User: An aspartate sits at the edge of a leucine-rich patch on my target, an addiction module antidote protein from Pseudomonadota. What does that surface want from an 86-residue minibinder?

Target: MAEKLLDLDLADLLTSKAGIKVFLADAFETGDAKHIATALGVVARSKGMSKIATATGLNREQLYKSLSGTGNPTLETTLAVMKALDLSLAPAKLKKAA

Starting binder: MEEEVKRLEKIKEELLKEFKKELEKVKSLKGEEAYRELKRIFLKYKDMVDELGKKAQSEKGKFVVEEMLVKLMRDFIKKQKEVAAQ

Co-folded model of the target and the binder:
């Protein structure tokens, strides 16, 4: 158990569609662009970065950089990645975090 | 009746509160040591959530456990960014 703790990748924790949806919804509720980009990167890795690159038509290295904690993906990139995940964006009223 | 769901919602609140409290201890650490401690704390609480998931019997209860994991991940990501900014 202890030895495995050094190689933590959050993408390995997202094994279900329901988990992915809850994770992304939570990230978008923060309103934090850097956090949202990180969360999309985690989900993209859980699905397979090659698959996401193919589905979006984007370069794999471009995706990795855009969806990092230091990246700032364009709206176009964000929408393309969301579509590849079978998701869309819609406005919602701001609420207290649940 | 949704006794399981009510119990798990209370556990979620308390678990996340304790997790955030332990994450504050990372502020006194630097560099690689801070990252190691952050990971240790996360996995400690993830193990607790996994055990709750094994015991959850209702679909709504399982969803509450999933929310626990998601909230742990959110706080972990935020703390990881704070450590990196130091």
């Amino acid at each position: 158990m202890a030895e495995k703790l050094l190689d933590l990748d959050l993408a390995d924790l997202l094994t279900s569609k329901a988990g992915i949806k809850v994770f992304l919804a939570d990230a978008f509720e923060t309103g934090d662009a850097k956090h949202i980009a990180t969360a999309l990167g985690v989900v993209a890795r859980s699905k397979g970065m090659s698959k996401i690159a193919t589905a979006t038509g984007l370069n794999r290295e471009q995706l990795y950089k855009s969806l990092s904690g230091t990246g700032n993906p364009t709206l176009e990139t964000t929408l393309a990645v969301m579509k590849a995940l079978d998701l869309s964006l819609a406005p919602a009223k701001l609420k207290k975090a649940a | 009746m949704e006794e399981e769901v009510k119990r798990l919602e209370k556990i979620k609140e308390e678990l996340l509160k304790e997790f955030k409290k332990e994450l504050e201890k990372v502020k006194s650490l630097k560099g690689e040591e801070a990252y190691r401690e952050l990971k240790r704390i996360f996995l400690k609480y993830k193990d607790m959530v996994d055990e709750l998931g094994k015991k959850a019997q209702s679909e709504k209860g399982k969803f509450v456990v999933e929310e626990m994991l998601v909230k742990l991940m959110r706080d972990f990501i935020k703390k990881q960014k704070e450590v990196a900014a130091q």

Advisor: Every structure and binding outcome here comes from computation, with no experimental measurement behind it. Each mutant is compared with the template, meaning the best binder so far.

User: What happens with F42R?

Advisor: Phe42, on binder helix 2, rests against the target's Leu8, Leu10 and Leu13. Arginine is predicted to be damaging. No reliable pose emerges, probably because a charged group suits this oily cluster poorly.

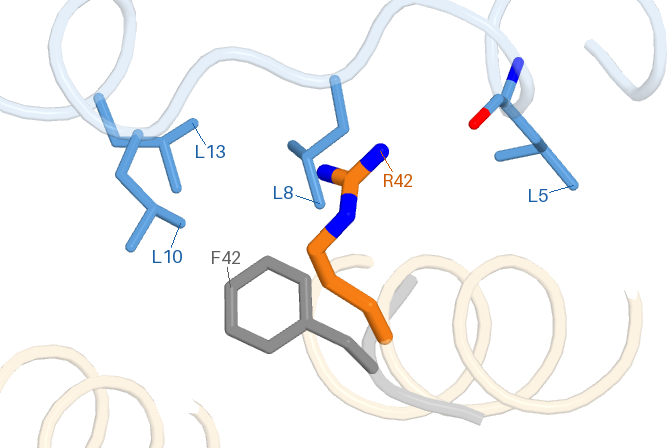
F42R is laid onto the template's pose, with the old side chain gray, the new one orange, and target Leu5, Leu8, Leu10 and Leu13 blue. The close-ups each come from a single predicted structure, whose polar contacts are dashed; the text follows the consensus of the predictions, so the two can differ.

User: And F76A?

Advisor: From binder helix 3, Phe76 touches target Leu8 and Leu10. The result is a predicted loss, and the binder's placement is uncertain. A methyl group presumably covers too little of those leucines.

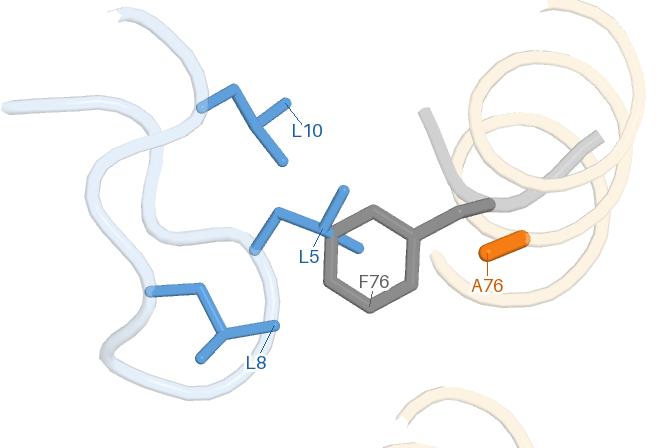
F76A is shown with target Leu5, Leu8 and Leu10.

User: What about M1S?

Advisor: Met1, in the binder's opening loop, has no steady target contact. Serine is predicted to be tolerated. It makes no lasting contact either, which may explain the indifference, and the template keeps methionine.

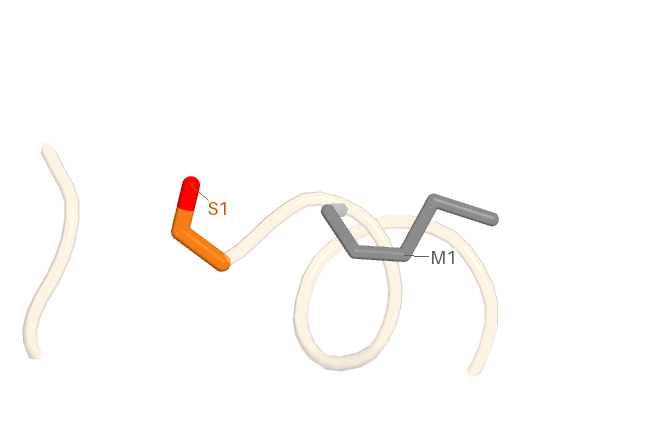
M1S appears with the old binder laid onto the new pose and no target residue nearby.

User: How does L43P fare?

Advisor: Leu43 on binder helix 2 leans on target Leu5. This replacement is computed to be unfavorable. The mutant has no dependable pose; proline lacks a backbone amide hydrogen and may disrupt the helix.

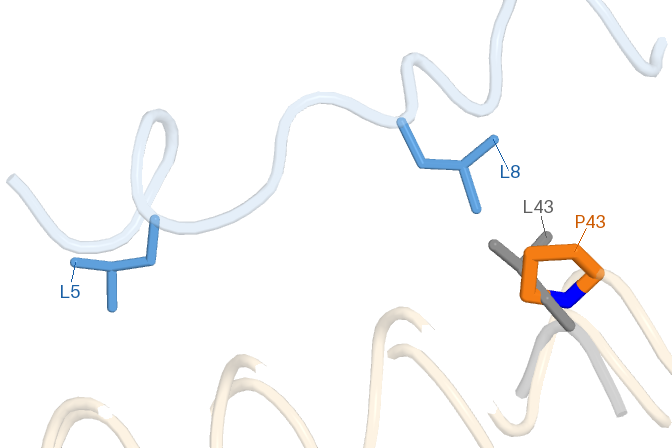
L43P is shown beside target Leu5 and Leu8.

User: What does R74I do?

Advisor: Arg74 on binder helix 3 forms a salt bridge with target Asp26 and touches Thr30 and His35 nearby. Isoleucine brings a predicted loss. The complex is not confidently modelled, and losing the charge pair is one possible cause.

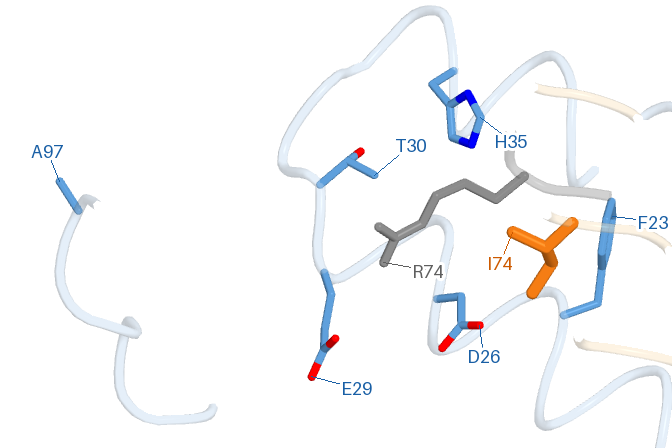
R74I is shown near target Phe23, Asp26, Thr30 and His35.

User: And R74K?

Advisor: Lysine replaces the same Asp26-pairing arginine of the binder while keeping a positive charge. It is predicted to be damaging, again without a trustworthy pose. Charge alone therefore seems insufficient, and both mutants may miss arginine's reach and broad hydrogen-bonding tip.

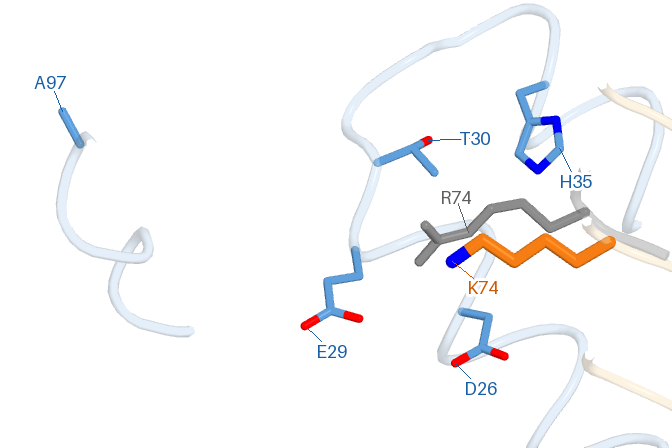
R74K appears with target Asp26, Glu29, Thr30 and His35.

User: What comes of K39F?

Advisor: Lys39 on binder helix 2 hydrogen-bonds to the backbone of target Leu6 and lies against target Leu8. Phenylalanine is computed to be unfavorable. Its contacts are uncertain, but its ring cannot donate that hydrogen bond, a plausible cost.

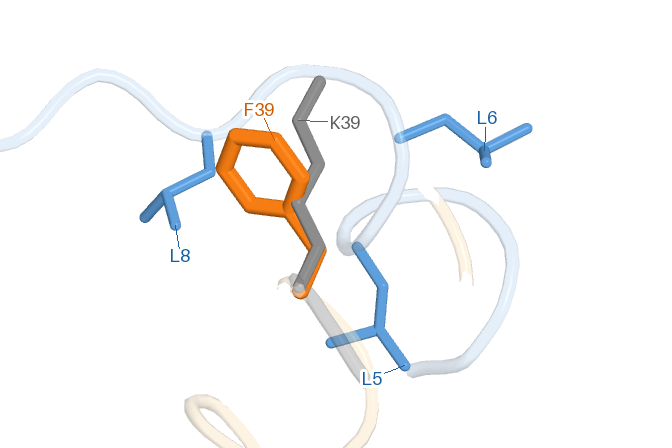
K39F is laid onto the template's pose beside target Leu5, Leu6 and Leu8.

User: How about K71Y?

Advisor: Lys71 on binder helix 3 also forms a salt bridge with target Asp26. A predicted loss follows, with no convincing arrangement of the chains. Neutral tyrosine is probably a poorer partner for the carboxylate.

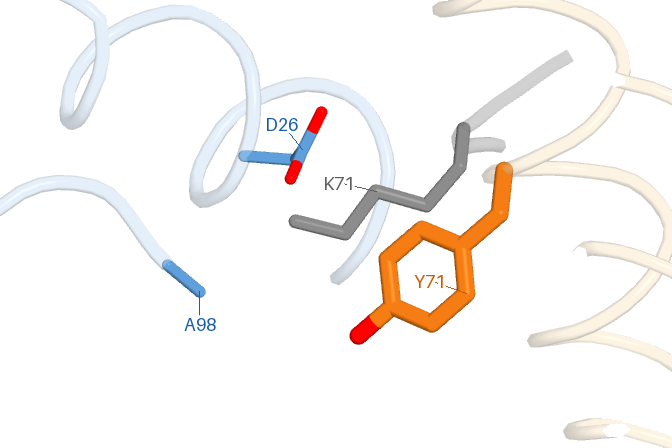
K71Y is shown with target Asp26 and Ala98.

User: What happens with L43Y?

Advisor: This puts an aromatic ring where binder Leu43 meets target Leu5. It is predicted to be damaging, and the pose is unresolved. Tyrosine may be too bulky; taken with proline, it suggests a preference for a moderately sized, helix-friendly residue.

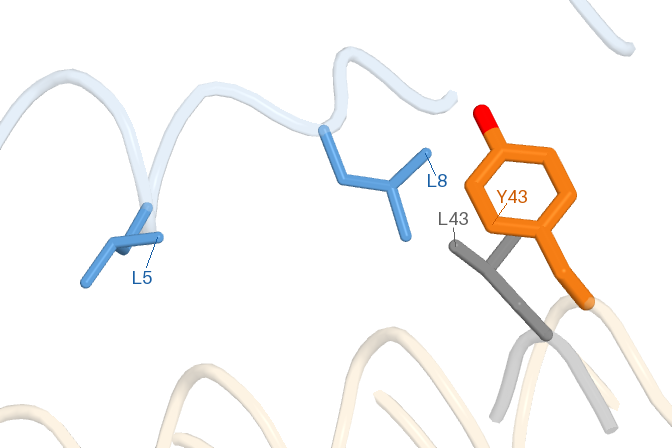
L43Y appears beside target Leu5 and Leu8.

User: And F76Q?

Advisor: Glutamine replaces the binder ring that covers target Leu8 and Leu10. The mutant is computed to be unfavorable and cannot be placed reliably. Like alanine, glutamine probably offers too little nonpolar surface.

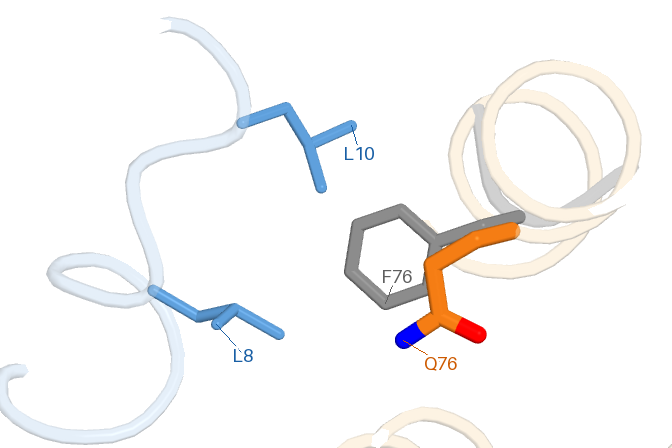
F76Q is shown with target Leu8 and Leu10.

User: What does E67I do?

Advisor: Glu67 on binder helix 3 only grazes target Val22. Isoleucine gives a large predicted gain, and this mutant becomes the template. Ile67 settles against that valine, and matching a nonpolar surface with a nonpolar side chain is the likely benefit.

Other contacts shift too. Binder Leu69, Val70 and Lys78 pick up target Leu13, Gly19 and His35, respectively, while binder Lys39, Phe63 and Glu66 stop resting on target Leu8, Val22 and Gly19. That adjustment may contribute.

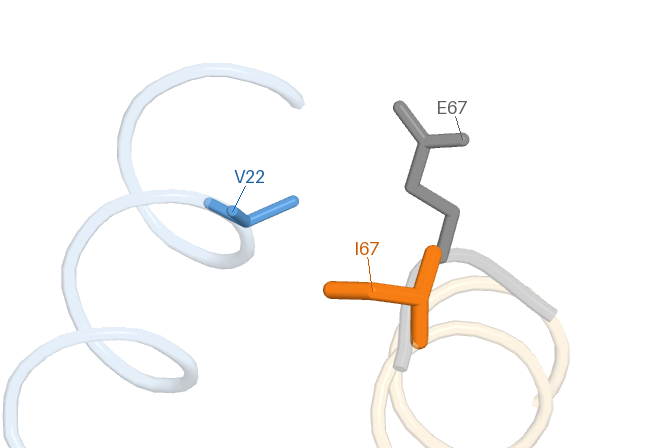
E67I is shown beside target Val22.

User: How does M73I fare?

Advisor: Met73 on binder helix 3 nestles among target Leu10, Leu13, Leu14 and Phe23. The replacement is predicted to be damaging. Isoleucine touches the same residues, and binder Arg74 gains a salt bridge to target Asp26 relative to the template, so the contacts do not explain it. Perhaps flexible, unbranched methionine fits more closely.

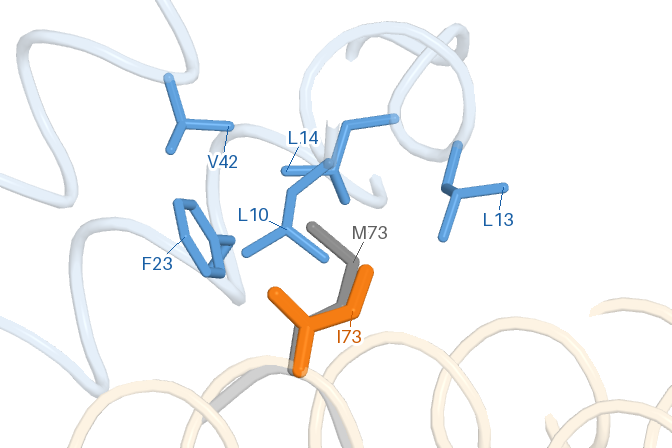
M73I appears among target Leu10, Leu13, Leu14, Phe23 and Val42.

User: What about K78R?

Advisor: Lys78 on binder helix 3 lies against target His35. Arginine is computed to be neutral and is not carried forward. It merely brushes the histidine, while binder Lys39 regains target Leu8, so small changes may cancel.

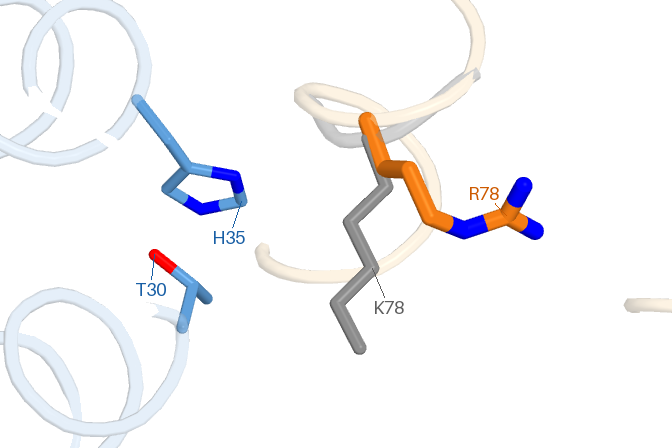
K78R is shown with target Thr30 and His35.

User: And K79A?

Advisor: Lys79 on binder helix 3 has no consistent contact with the target. Alanine is predicted to be advantageous and joins E67I in the template. It makes no steady contact either, so the interface offers no explanation, though alanine's tendency to form helices might help.

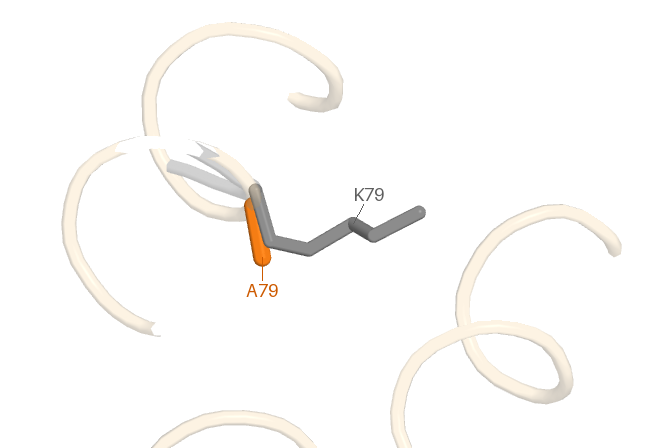
K79A is shown with no target residue close enough to draw.

User: What comes of E66D?

Advisor: In the template, Glu66 on binder helix 3 hydrogen-bonds to target Ser16. Aspartate causes a large predicted loss, leaving no credible pose. It keeps the charge but is one methylene shorter, so it may fall short of the serine, and it generally suits helices less well.

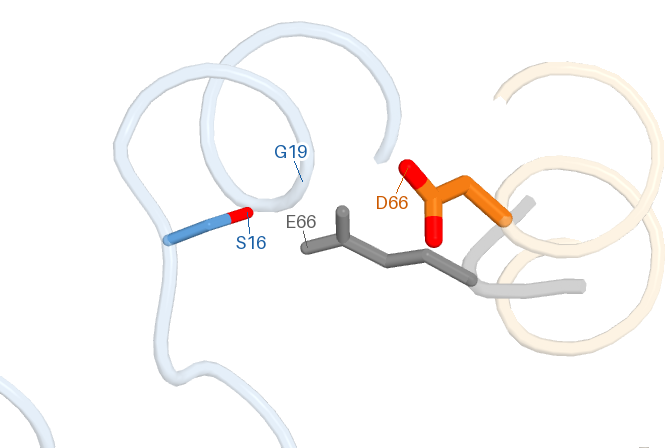
E66D appears near target Ser16 and Gly19.

User: How about K81L?

Advisor: Lys81, late in binder helix 3, forms a salt bridge with target Asp32 in the current template. Leucine is computed to be favorable and is carried forward. Leu81 lies against target Lys34, His35 and Gly69, and binder Met73 gains contact with target Leu13. An exposed charge pair competes with water, so snug nonpolar packing may be worth more here.

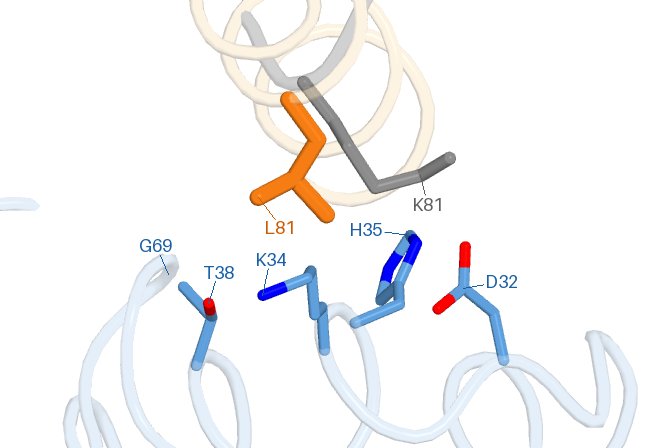
K81L is shown with target Asp32, Lys34, His35, Thr38 and Gly69.

User: What happens with I77A?

Advisor: Ile77 on binder helix 3 fits among target Leu10, Phe23, His35 and Thr38. Alanine is predicted to be severely damaging, so the template stands. Ala77 scarcely reaches target Leu10, and binder Leu69 loses target Leu13. The smaller side chain probably leaves a cavity and loosens neighboring packing.

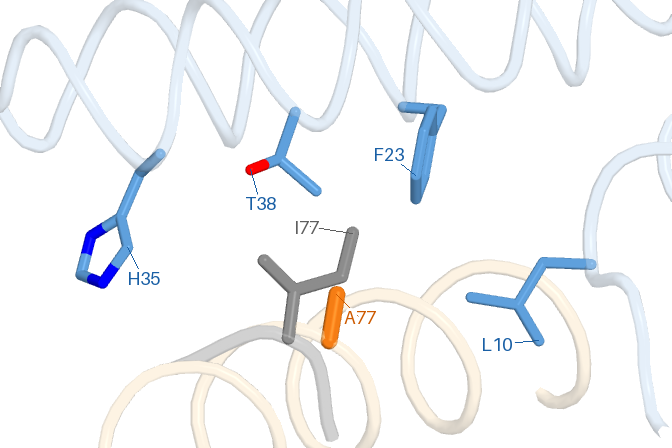
I77A appears among target Leu10, Phe23, His35 and Thr38.

User: Which design ranks highest overall?

Advisor: The mutant combining E67I, K79A and K81L does, with a confidently modelled interface and a large predicted gain over the start.

Final binder: MEEEVKRLEKIKEELLKEFKKELEKVKSLKGEEAYRELKRIFLKYKDMVDELGKKAQSEKGKFVVEIMLVKLMRDFIKAQLEVAAQ

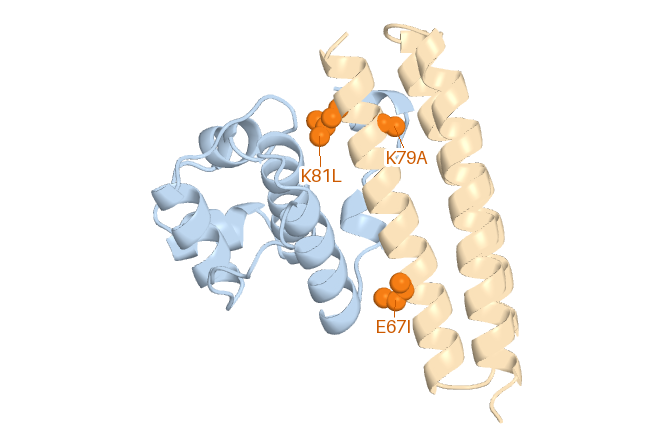
The final complex shows the target in pale blue and the binder in pale orange, with the side chains from E67I, K79A and K81L as orange spheres.

User: So what does this target want from a binder?

Advisor: The predictions favor a well-filled nonpolar face spanning two helices. Binder Phe42 and Phe76 cover target Leu8 and Leu10, while binder Met73 and Ile77 meet target Leu10 and Phe23. They also favor extending that face with aliphatic side chains, placing binder Ile67 against target Val22 and binder Leu81 against target Lys34 and His35. Binder Lys46, Leu69 and Val70 add modelled contacts, though no mutant tests them.

Around this core, the predictions favor particular polar partners: binder Lys39 for the backbone of target Leu6, binder Glu66 for target Ser16, and binder Lys71 and Arg74 beside target Asp26, with Lys71 supplying the salt bridge in the final model. Binder Leu43 and Ala79 are preferred over the alternatives tried, although neither is part of the final interface.

They argue against shrinking the core side chains, putting charged or polar groups against the leucines, and placing proline or tyrosine at binder position 43. Even conservative replacements call for care, since R74K, M73I and E66D all bring predicted losses, suggesting that length and shape matter alongside chemical class.